# Designing a nanobody against a bacterial response regulatory domain-containing protein

Target sequence: MQDGKYVIMLIDDDPDFIAAMKMILEANGYIIKEAKSAEEGLKKYKSINPDLILVDLMMEEVDSGTNFVKELKLLGNKAPVFLLSAAGDEMTGNVDYTELGFAGVFQKPIQNERLLNVLKAKLK

Starting nanobody, numbered sequentially: QVQLQESGGGLVQPGGSLRLSCAASGSTSRIYLMGWYRQDPGKGRELVALISGGILIYYAGSVKGRFTISRDNAKNTVYLEMSSLKPEDTAVYYCNANVAITRNSSQGFWGQGTQVTVSS

Computed backbone of the complex, before any changes:
């Protein structure tokens, strides 16, 4: 929490998506901190100190064998982590994301009211 | 368009080991998720393991601790190291890749499968 507002870390390499999410979430009283990769998000984690994390599954990958949620646990993370996935991604629909340490999944395109309701429930 | 080529299947005794490989070719820059499924005759495909390049690694409960998935992004190749193999691991193993079509959608591609048989 920073300046009386919850801090959301958004990890996504799509600048248009990041801009749209910042507009919506800032208008609803959240602070948004961005990272363009899982590696960048892990490097920034301690300085951001997020209250909730949104991470995109569909990012371009370069030489990564990192398990993001596992690395966050090693950093002492207590913030809920939500995965963003695509429509038509049937492989991810067969996975129990809570077993992997995710608090939930949002499918893109993000429905703003559903996102805001979940944030309100998780951050009160 | 992505094409997937599996290799490394075969016949092994219980307790043995195999390494499966799946090489991706074609428009591979948009692959964000790869994995292995397996299928017994007359049944649906069962997820075995998934890997993304930094977000998640998943194993089915029946293979946890015995199988290891890894990915070499430079070669666009995913591996499944299988150890302590059991007769119930006998199946056709299929490689799958999810490719981003847009920022909001993906398409799955499948290999033709490689037979793994565990029998004494």
């Amino acid at each position: 929490m920073q300046d009386g507002k919850y801090v959301i870390m958004l990890i996504d390499d799509d600048p248009d998506f990041i801009a749209a999410m910042k507009m919506i979430l800032e208008a609803n009283g959240y602070i948004i901190k961005e990272a363009k990769s899982a590696e960048e998000g892990l490097k920034k984690y301690k300085s951001i100190n997020p209250d909730l994390i949104l991470v995109d599954l569909m990012m371009e990958e370069v030489d990564s064998g990192t398990n993001f949620v596992k690395e966050l646990k090693l950093l002492g993370n207590k913030a809920p982590v939500f995965l963003l996935s695509a429509a038509g991604d049937e492989m991810t629909g067969n996975v129990d994301y809570t077993e992997l340490g995710f608090a939930g999944v949002f499918q893109k395109p993000i429905q703003n009211e559903r996102l805001l309701n979940v944030l309100k429930a998780k951050l009160k | 368009q992505v094409q997937l080529q599996e290799s490394g299947g075969g016949l092994v005794q219980p307790g043995g080991s195999l390494r499966l490989s799946c090489a991706a070719s074609g428009s591979t820059s948009r692959i964000y998720l790869m994995g292995w499924y397996r299928q017994d005759p007359g049944k649906g495909r069962e997820l075995v393991a998934l890997i993304s390049g930094g977000i998640l690694i998943y194993y089915a409960g029946s293979v946890k601790g015995r199988f290891t998935i890894s990915r070499d992004n430079a070669k666009n190749t995913v591996y499944l190291e299988m150890s302590s193999l059991k007769p119930e691991d006998t199946a056709v193993y299929y490689c799958n890749a999810n490719v981003a079509i847009t920022r909001n959608s993906s398409q799955g591609f499948w290999g033709q499968g490689t037979q793994v048989t565990v029998s004494s």

All structures and outcomes here were computed, and none was tested experimentally.

## Asn96 to Trp, Arg103 to Leu

Predicted binding for Asn96 to Trp with Arg103 to Leu seemed far weaker than for the starting nanobody, which remained the working design. In CDR3, Asn96 had rested against target Met91, and Arg103 had formed a salt bridge with target Asp14. The mutant had no reliable pose, perhaps because of tryptophan's bulk or the lost charge.

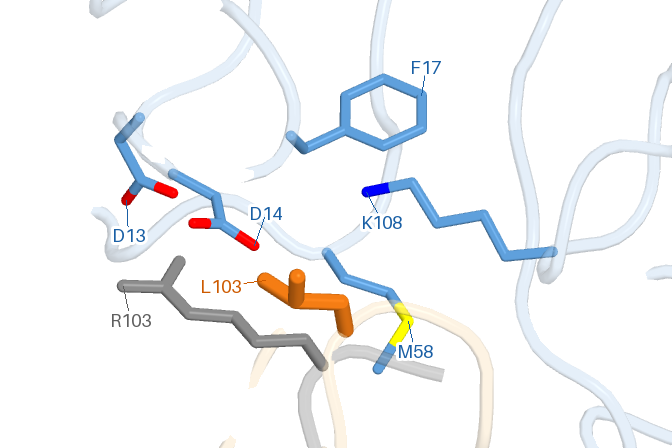
Arg103 to Leu on the earlier pose, near target Asp13 and Asp14, with the old side chain gray, the new one orange and the target blue. These views use one predicted model apiece and draw its polar contacts as dashes; only those that persist from model to model count as bonds in the text.

## Ser52 to Lys, Ser106 to Leu

My read on Ser52 to Lys with Ser106 to Leu was a predicted loss in affinity. Ser52 in CDR2 had grazed target Leu57, while Ser106 in CDR3 had shared a backbone hydrogen bond with target Ala87. No dependable pose emerged, so crowding by the larger side chains was only a guess.

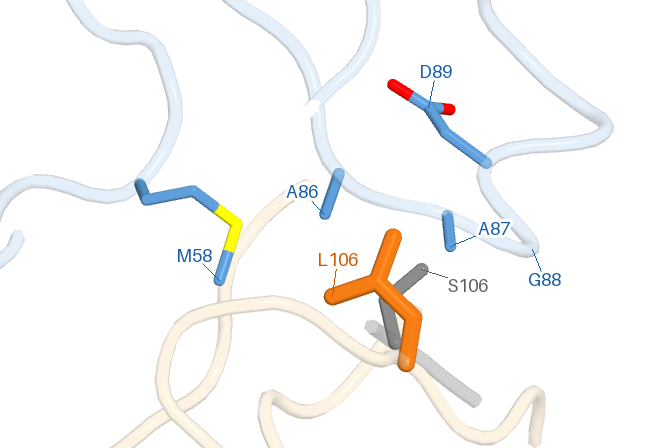
Ser106 to Leu, near target Ala87 and Asp89.

## Ile55 to Leu, Asn104 to Tyr

Modeling Ile55 to Leu with Asn104 to Tyr left binding about the same, and the mutant was not kept. In CDR2, Leu55 touched target Val55, Met59 and Phe68 as well as Leu57, but lost the backbone bond to Phe68. Tyr104 in CDR3 still lay against target Lys108 and Pro109, without its backbone bond to Ala87. Extra packing may have offset the lost bonds.

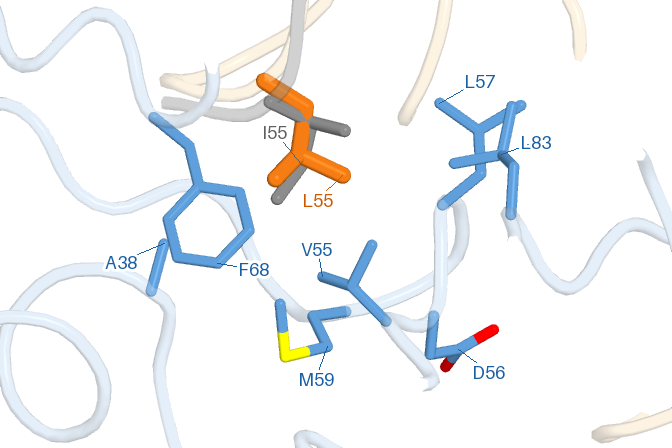
Ile55 to Leu, among target Val55, Leu57, Met59 and Phe68.

## Tyr32 to Trp, Tyr58 to Glu

Against the working design, Tyr32 to Trp with Tyr58 to Glu was predicted to bind far worse, with no convincing pose. Tyr32 in CDR1 had nestled against target Leu57 and Met58 and hydrogen-bonded to Asp89. Tyr58 in CDR2 had covered target Val95 and Leu100, a greasy patch that probably suited glutamate poorly.

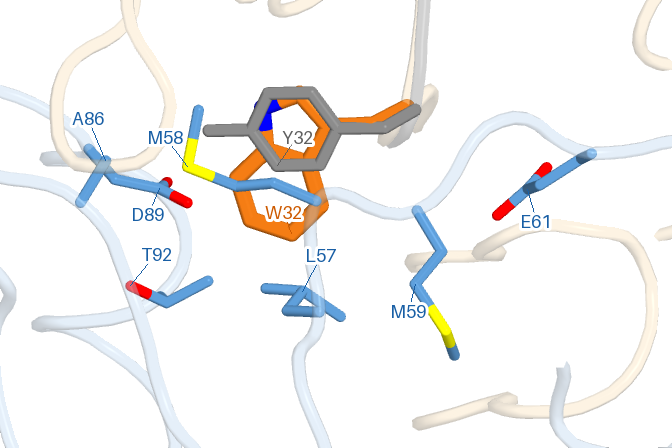
Tyr32 to Trp on the earlier pose, near target Leu57, Met58 and Asp89.

## Tyr58 to Phe, Asn104 to Ile

Tyr58 to Phe with Asn104 to Ile produced much weaker predicted binding and no settled pose. Phenylalanine kept the ring that had met target Val95 and Leu100, and isoleucine could in principle still lean on target Pro109. The old contacts did not explain the drop.

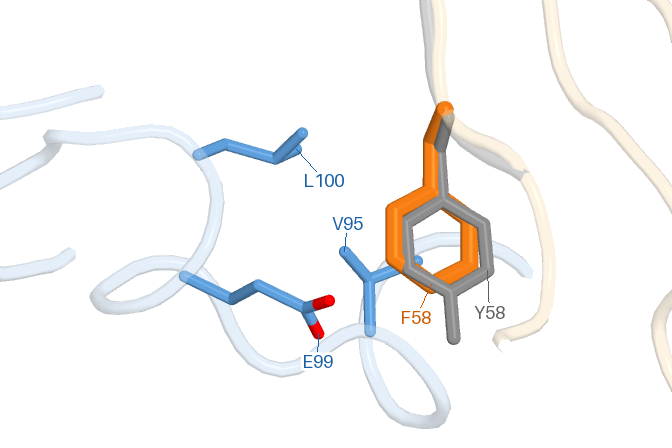
Tyr58 to Phe on the earlier pose, near target Val95 and Leu100.

## Tyr32 to His, Arg103 to Asn

Computed binding for Tyr32 to His with Arg103 to Asn seemed far weaker, and the pose was uncertain. Histidine offered target Leu57 and Met58 a smaller, more polar ring, while neutral asparagine could not form a salt bridge with target Asp14. Either could have been responsible.

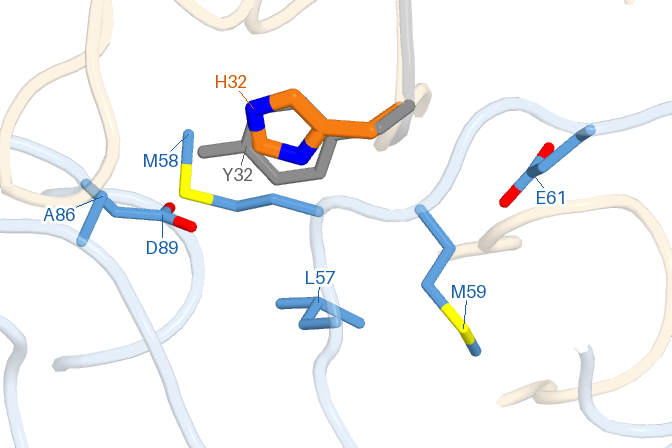
Tyr32 to His on the earlier pose, near target Leu57 and Asp89.

## Tyr32 to Ser, Gly53 to Ala

I read Tyr32 to Ser with Gly53 to Ala as a large predicted loss in affinity, with no trustworthy pose. Serine probably could neither cover target Leu57 nor reach Asp89. Gly53 in CDR2 had only brushed target Glu61 and Ser64, though replacing glycine can also strain a turn.

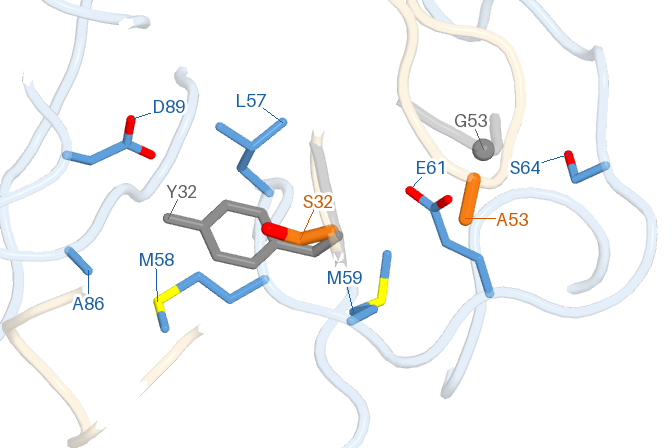
Tyr32 to Ser and Gly53 to Ala on the earlier pose, near target Leu57, Glu61 and Asp89.

## Gly54 to Gln, Ser106 to Ala

When modeled, Gly54 to Gln with Ser106 to Ala appeared to enhance binding, and this mutant became the working design. Gln54 in CDR2 kept glycine's backbone bond to target Phe68, while its side chain packed against target Ala38 and hydrogen-bonded to the backbone of Ala38 and Glu60. Ala106 retained its bond to target Ala87, although binder Leu56 lost touch with target Leu57. Glutamine's long, polar reach was the likelier source of the gain, but it was not tested alone.

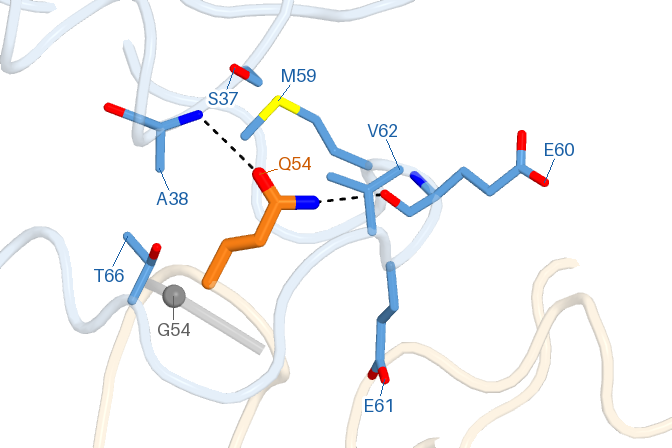
Gly54 to Gln, near target Ala38 and Glu60.

## Arg103 to Leu, Asn104 to Ser

Compared with the new working design, Arg103 to Leu with Asn104 to Ser was predicted to bind far worse and had no reliable pose. Arg103 had been bridging target Asp13 and Asp14, and Asn104 touching target Lys108 and Ala87. Another setback without arginine suggested that this acidic patch needed a positive partner.

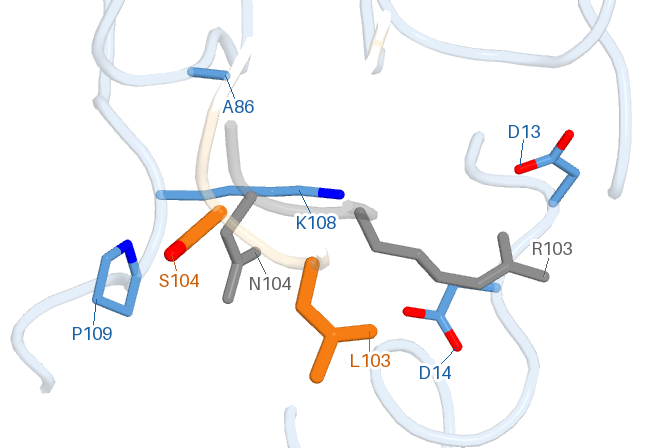
Arg103 to Leu and Asn104 to Ser on the earlier pose, near target Asp13, Asp14 and Lys108.

## Ile55 to Lys, Leu56 to Ile

Ile55 to Lys with Leu56 to Ile gave much weaker computed binding and no clear pose. Ile55 had packed against target Leu57, with backbone bonds to Phe68 and Val69, and neighboring Leu56 had touched target Leu100. Burying a charge there was plausibly costly.

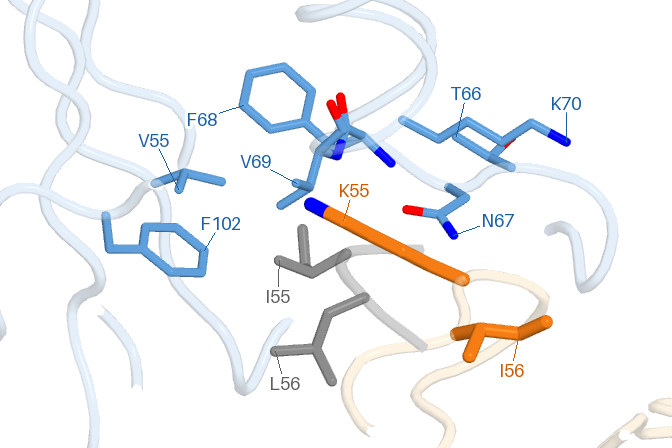
Ile55 to Lys and Leu56 to Ile on the earlier pose, near target Phe68 and Val69.

## Ile31 to Asn, Gly35 to Met

Predicted binding for Ile31 to Asn with Gly35 to Met seemed far weaker, leaving the pose unresolved. In CDR1, Ile31 had only skimmed target Glu61 and Gly35 had made no lasting contact, so the interface offered little explanation. Methionine may have disturbed the nanobody's own packing.

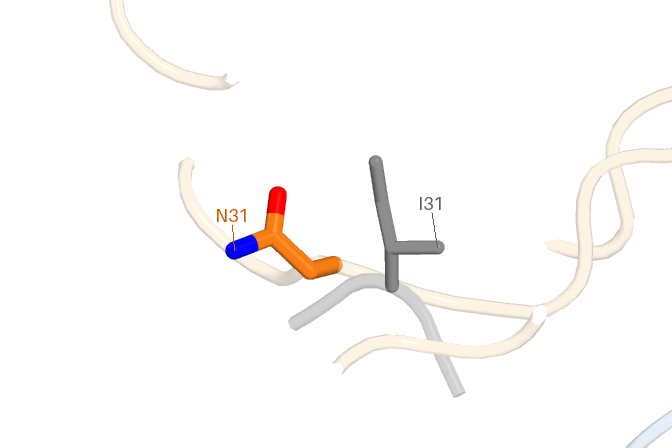
Ile31 to Asn, with no target residue close enough to draw.

## Ile55 to Met, Tyr58 to Trp

My reading of Ile55 to Met with Tyr58 to Trp was a predicted drop in affinity. Met55 touched target Val55 and Leu57 but lost the backbone bonds to Phe68 and Val69, while Trp58 still covered target Val95 and Leu100. Binder Gln54 lost its side-chain hydrogen bonds, and framework Arg71 its salt bridge to target Glu61. Apparently, hydrophobic packing could not make up for those polar links.

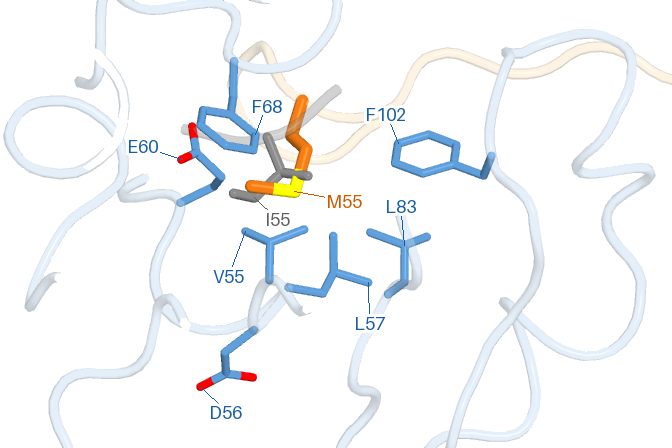
Ile55 to Met, near target Val55, Leu57 and Phe68.

## Leu50 to Val, Asn98 to Ala

In the model, Leu50 to Val with Asn98 to Ala greatly enhanced binding, making this the working design. Val50 in CDR2 kept target Met91 and added Val95. Ala98 in CDR3 traded a hydrogen bond to the backbone of target Glu90 for packing against Asp89. Binder Leu33 also reached target Leu57, and binder Tyr58 reached target Asp96. The two smaller side chains may have let the surfaces settle closer together.

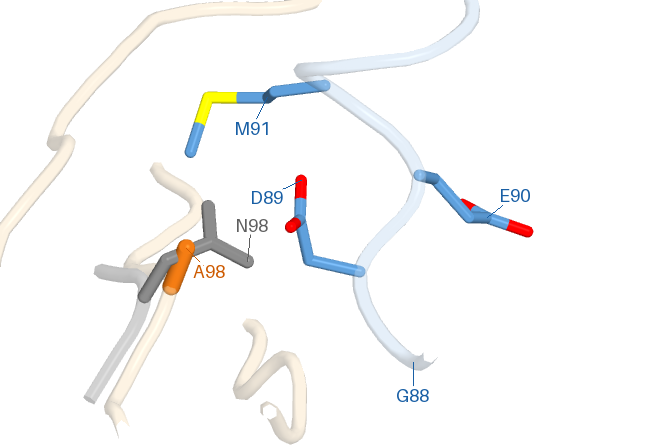
Asn98 to Ala, near target Asp89, Glu90 and Met91.

## Ser52 to Met, Tyr58 to Arg

Next to the working design, Ser52 to Met with Tyr58 to Arg was predicted to bind far worse, with no credible pose. Ser52 had sat just within reach of target Leu57, possibly with little room to grow. Arginine replaced the ring over target Val95 and Leu100, and nearby Asp96 apparently did not rescue it.

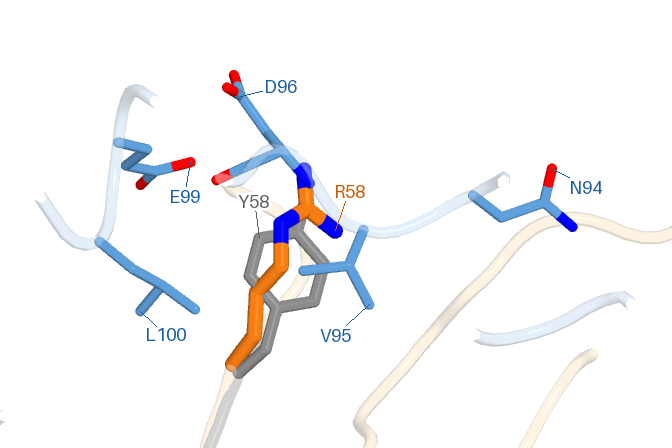
Tyr58 to Arg on the earlier pose, near target Val95, Asp96 and Leu100.

## Ile55 to Glu, Ser105 to Leu

Ile55 to Glu with Ser105 to Leu resulted in much weaker predicted binding. Glu55 held no steady contact with the target, and binder Gln54 lost its hold on target Ala38 and Glu60. Leu105 in CDR3 packed against target Ala87, which serine had merely grazed, but this evidently could not compensate. Position 55 seemed to tolerate neither charge.

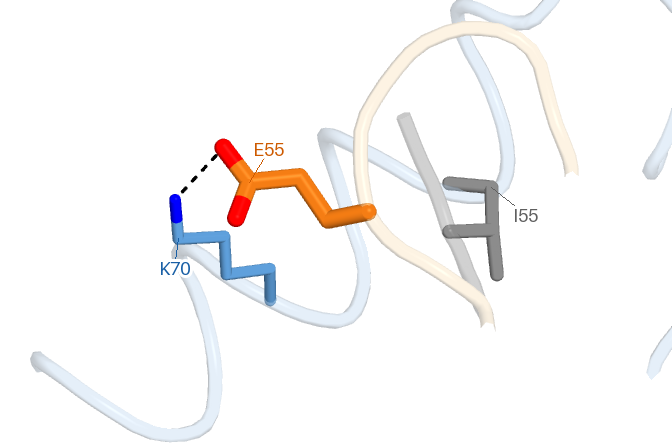
Ile55 to Glu near target Lys70, with the old binder laid onto the new pose.

## Ile31 to Lys, Leu33 to Tyr

Computed binding for Ile31 to Lys with Leu33 to Tyr seemed far weaker, and no firm pose was found. Ile31 had been peripheral, whereas Leu33 in CDR1 had fitted against target Leu57 and Met91. Tyrosine may have been too large for that space.

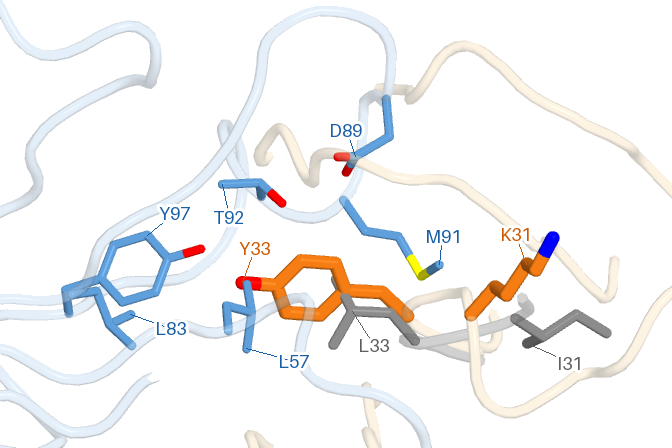
Leu33 to Tyr and Ile31 to Lys on the earlier pose, near target Leu57 and Met91.

## Asn104 to Ile, Ser105 to Gln

I took Asn104 to Ile with Ser105 to Gln as a predicted gain in affinity, and it became the working design. Ile104 met target Lys108 and Pro109 as asparagine had, perhaps suiting their hydrocarbon portions better, while Gln105 only brushed target Ala86 and Ala87. The new contacts lay elsewhere: binder Leu33, Leu47 and Gln54 reached target Thr92, Met91 and Met59, respectively. Ile104 had earlier fared badly alongside Phe58, so its partner or background probably mattered.

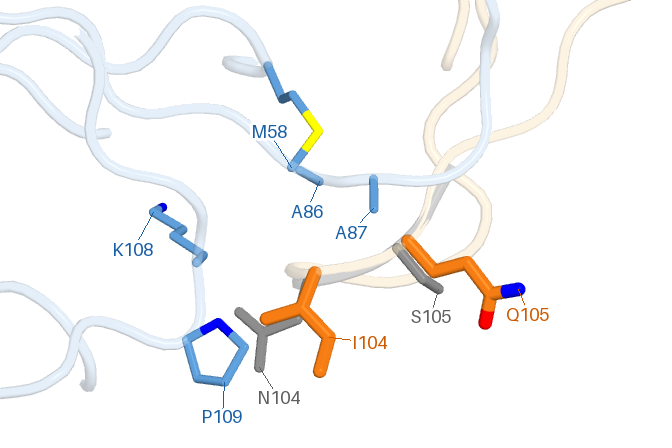
Asn104 to Ile and Ser105 to Gln, near target Ala87, Lys108 and Pro109.

## Gln54 to Ser, Ala98 to Arg

As modeled, Gln54 to Ser with Ala98 to Arg impaired binding and was set aside. Ser54 kept the backbone bond to target Phe68 and touched Thr66, but lost the bonds to Ala38 and Glu60. Arg98 gained a salt bridge with target Asp89 and packing against Met91, yet binder Leu33 and Leu47 both lost contacts. The new charge pair seemingly could not repay the looser fit.

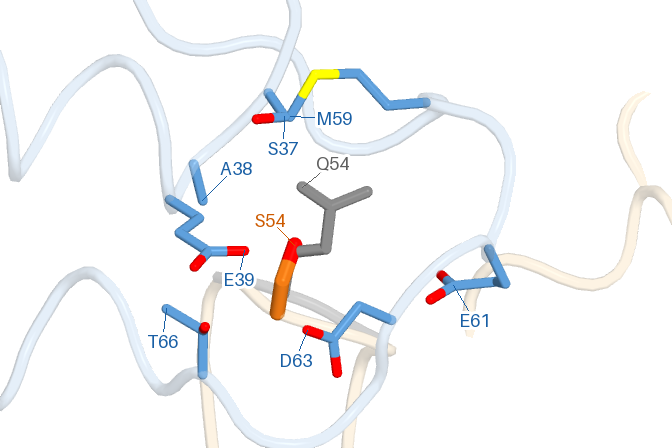
Gln54 to Ser, near target Ala38, Met59 and Thr66.

## What this target wants from a binder

The best design carried Leu50 to Val, Gly54 to Gln, Asn98 to Ala, Asn104 to Ile, Ser105 to Gln and Ser106 to Ala. It had a confidently modeled interface and was predicted to bind far better than the start.

Final sequence: QVQLQESGGGLVQPGGSLRLSCAASGSTSRIYLMGWYRQDPGKGRELVAVISGQILIYYAGSVKGRFTISRDNAKNTVYLEMSSLKPEDTAVYYCNAAVAITRIQAQGFWGQGTQVTVSS

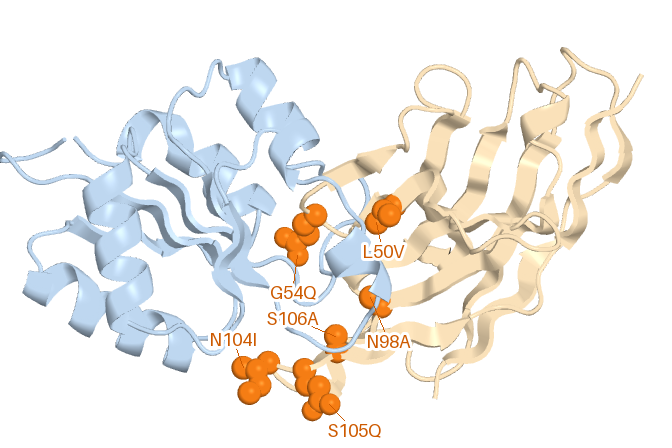
The final complex, with the target pale blue, the binder pale orange and the substituted side chains as orange spheres.

The predictions favored a snug hydrophobic center, with binder Leu33, Leu47, Val50, Ile55, Leu56 and Tyr58 covering target Leu57, Met91, Val95 and Leu100. Small side chains suited binder positions 50, 98 and 106, and Tyr32 supplied both a ring for packing and a hydrogen bond to target Asp89.

Around that center, they favored backbone pairing from binder positions 54 and 55 to target Phe68 and Val69, a long polar Gln54, and nonpolar Ile104 against target Pro109. Binder Arg103 faced target Asp14 and Asp16, while binder Arg30, Lys64 and Arg71 paired with target Glu60, Glu99 and Glu61, respectively.

Substitutions always came in pairs, so individual blame remained uncertain. Still, the predictions argued against charge at binder position 55, added bulk at 33 or 52, and replacing Tyr32, Tyr58 or Arg103.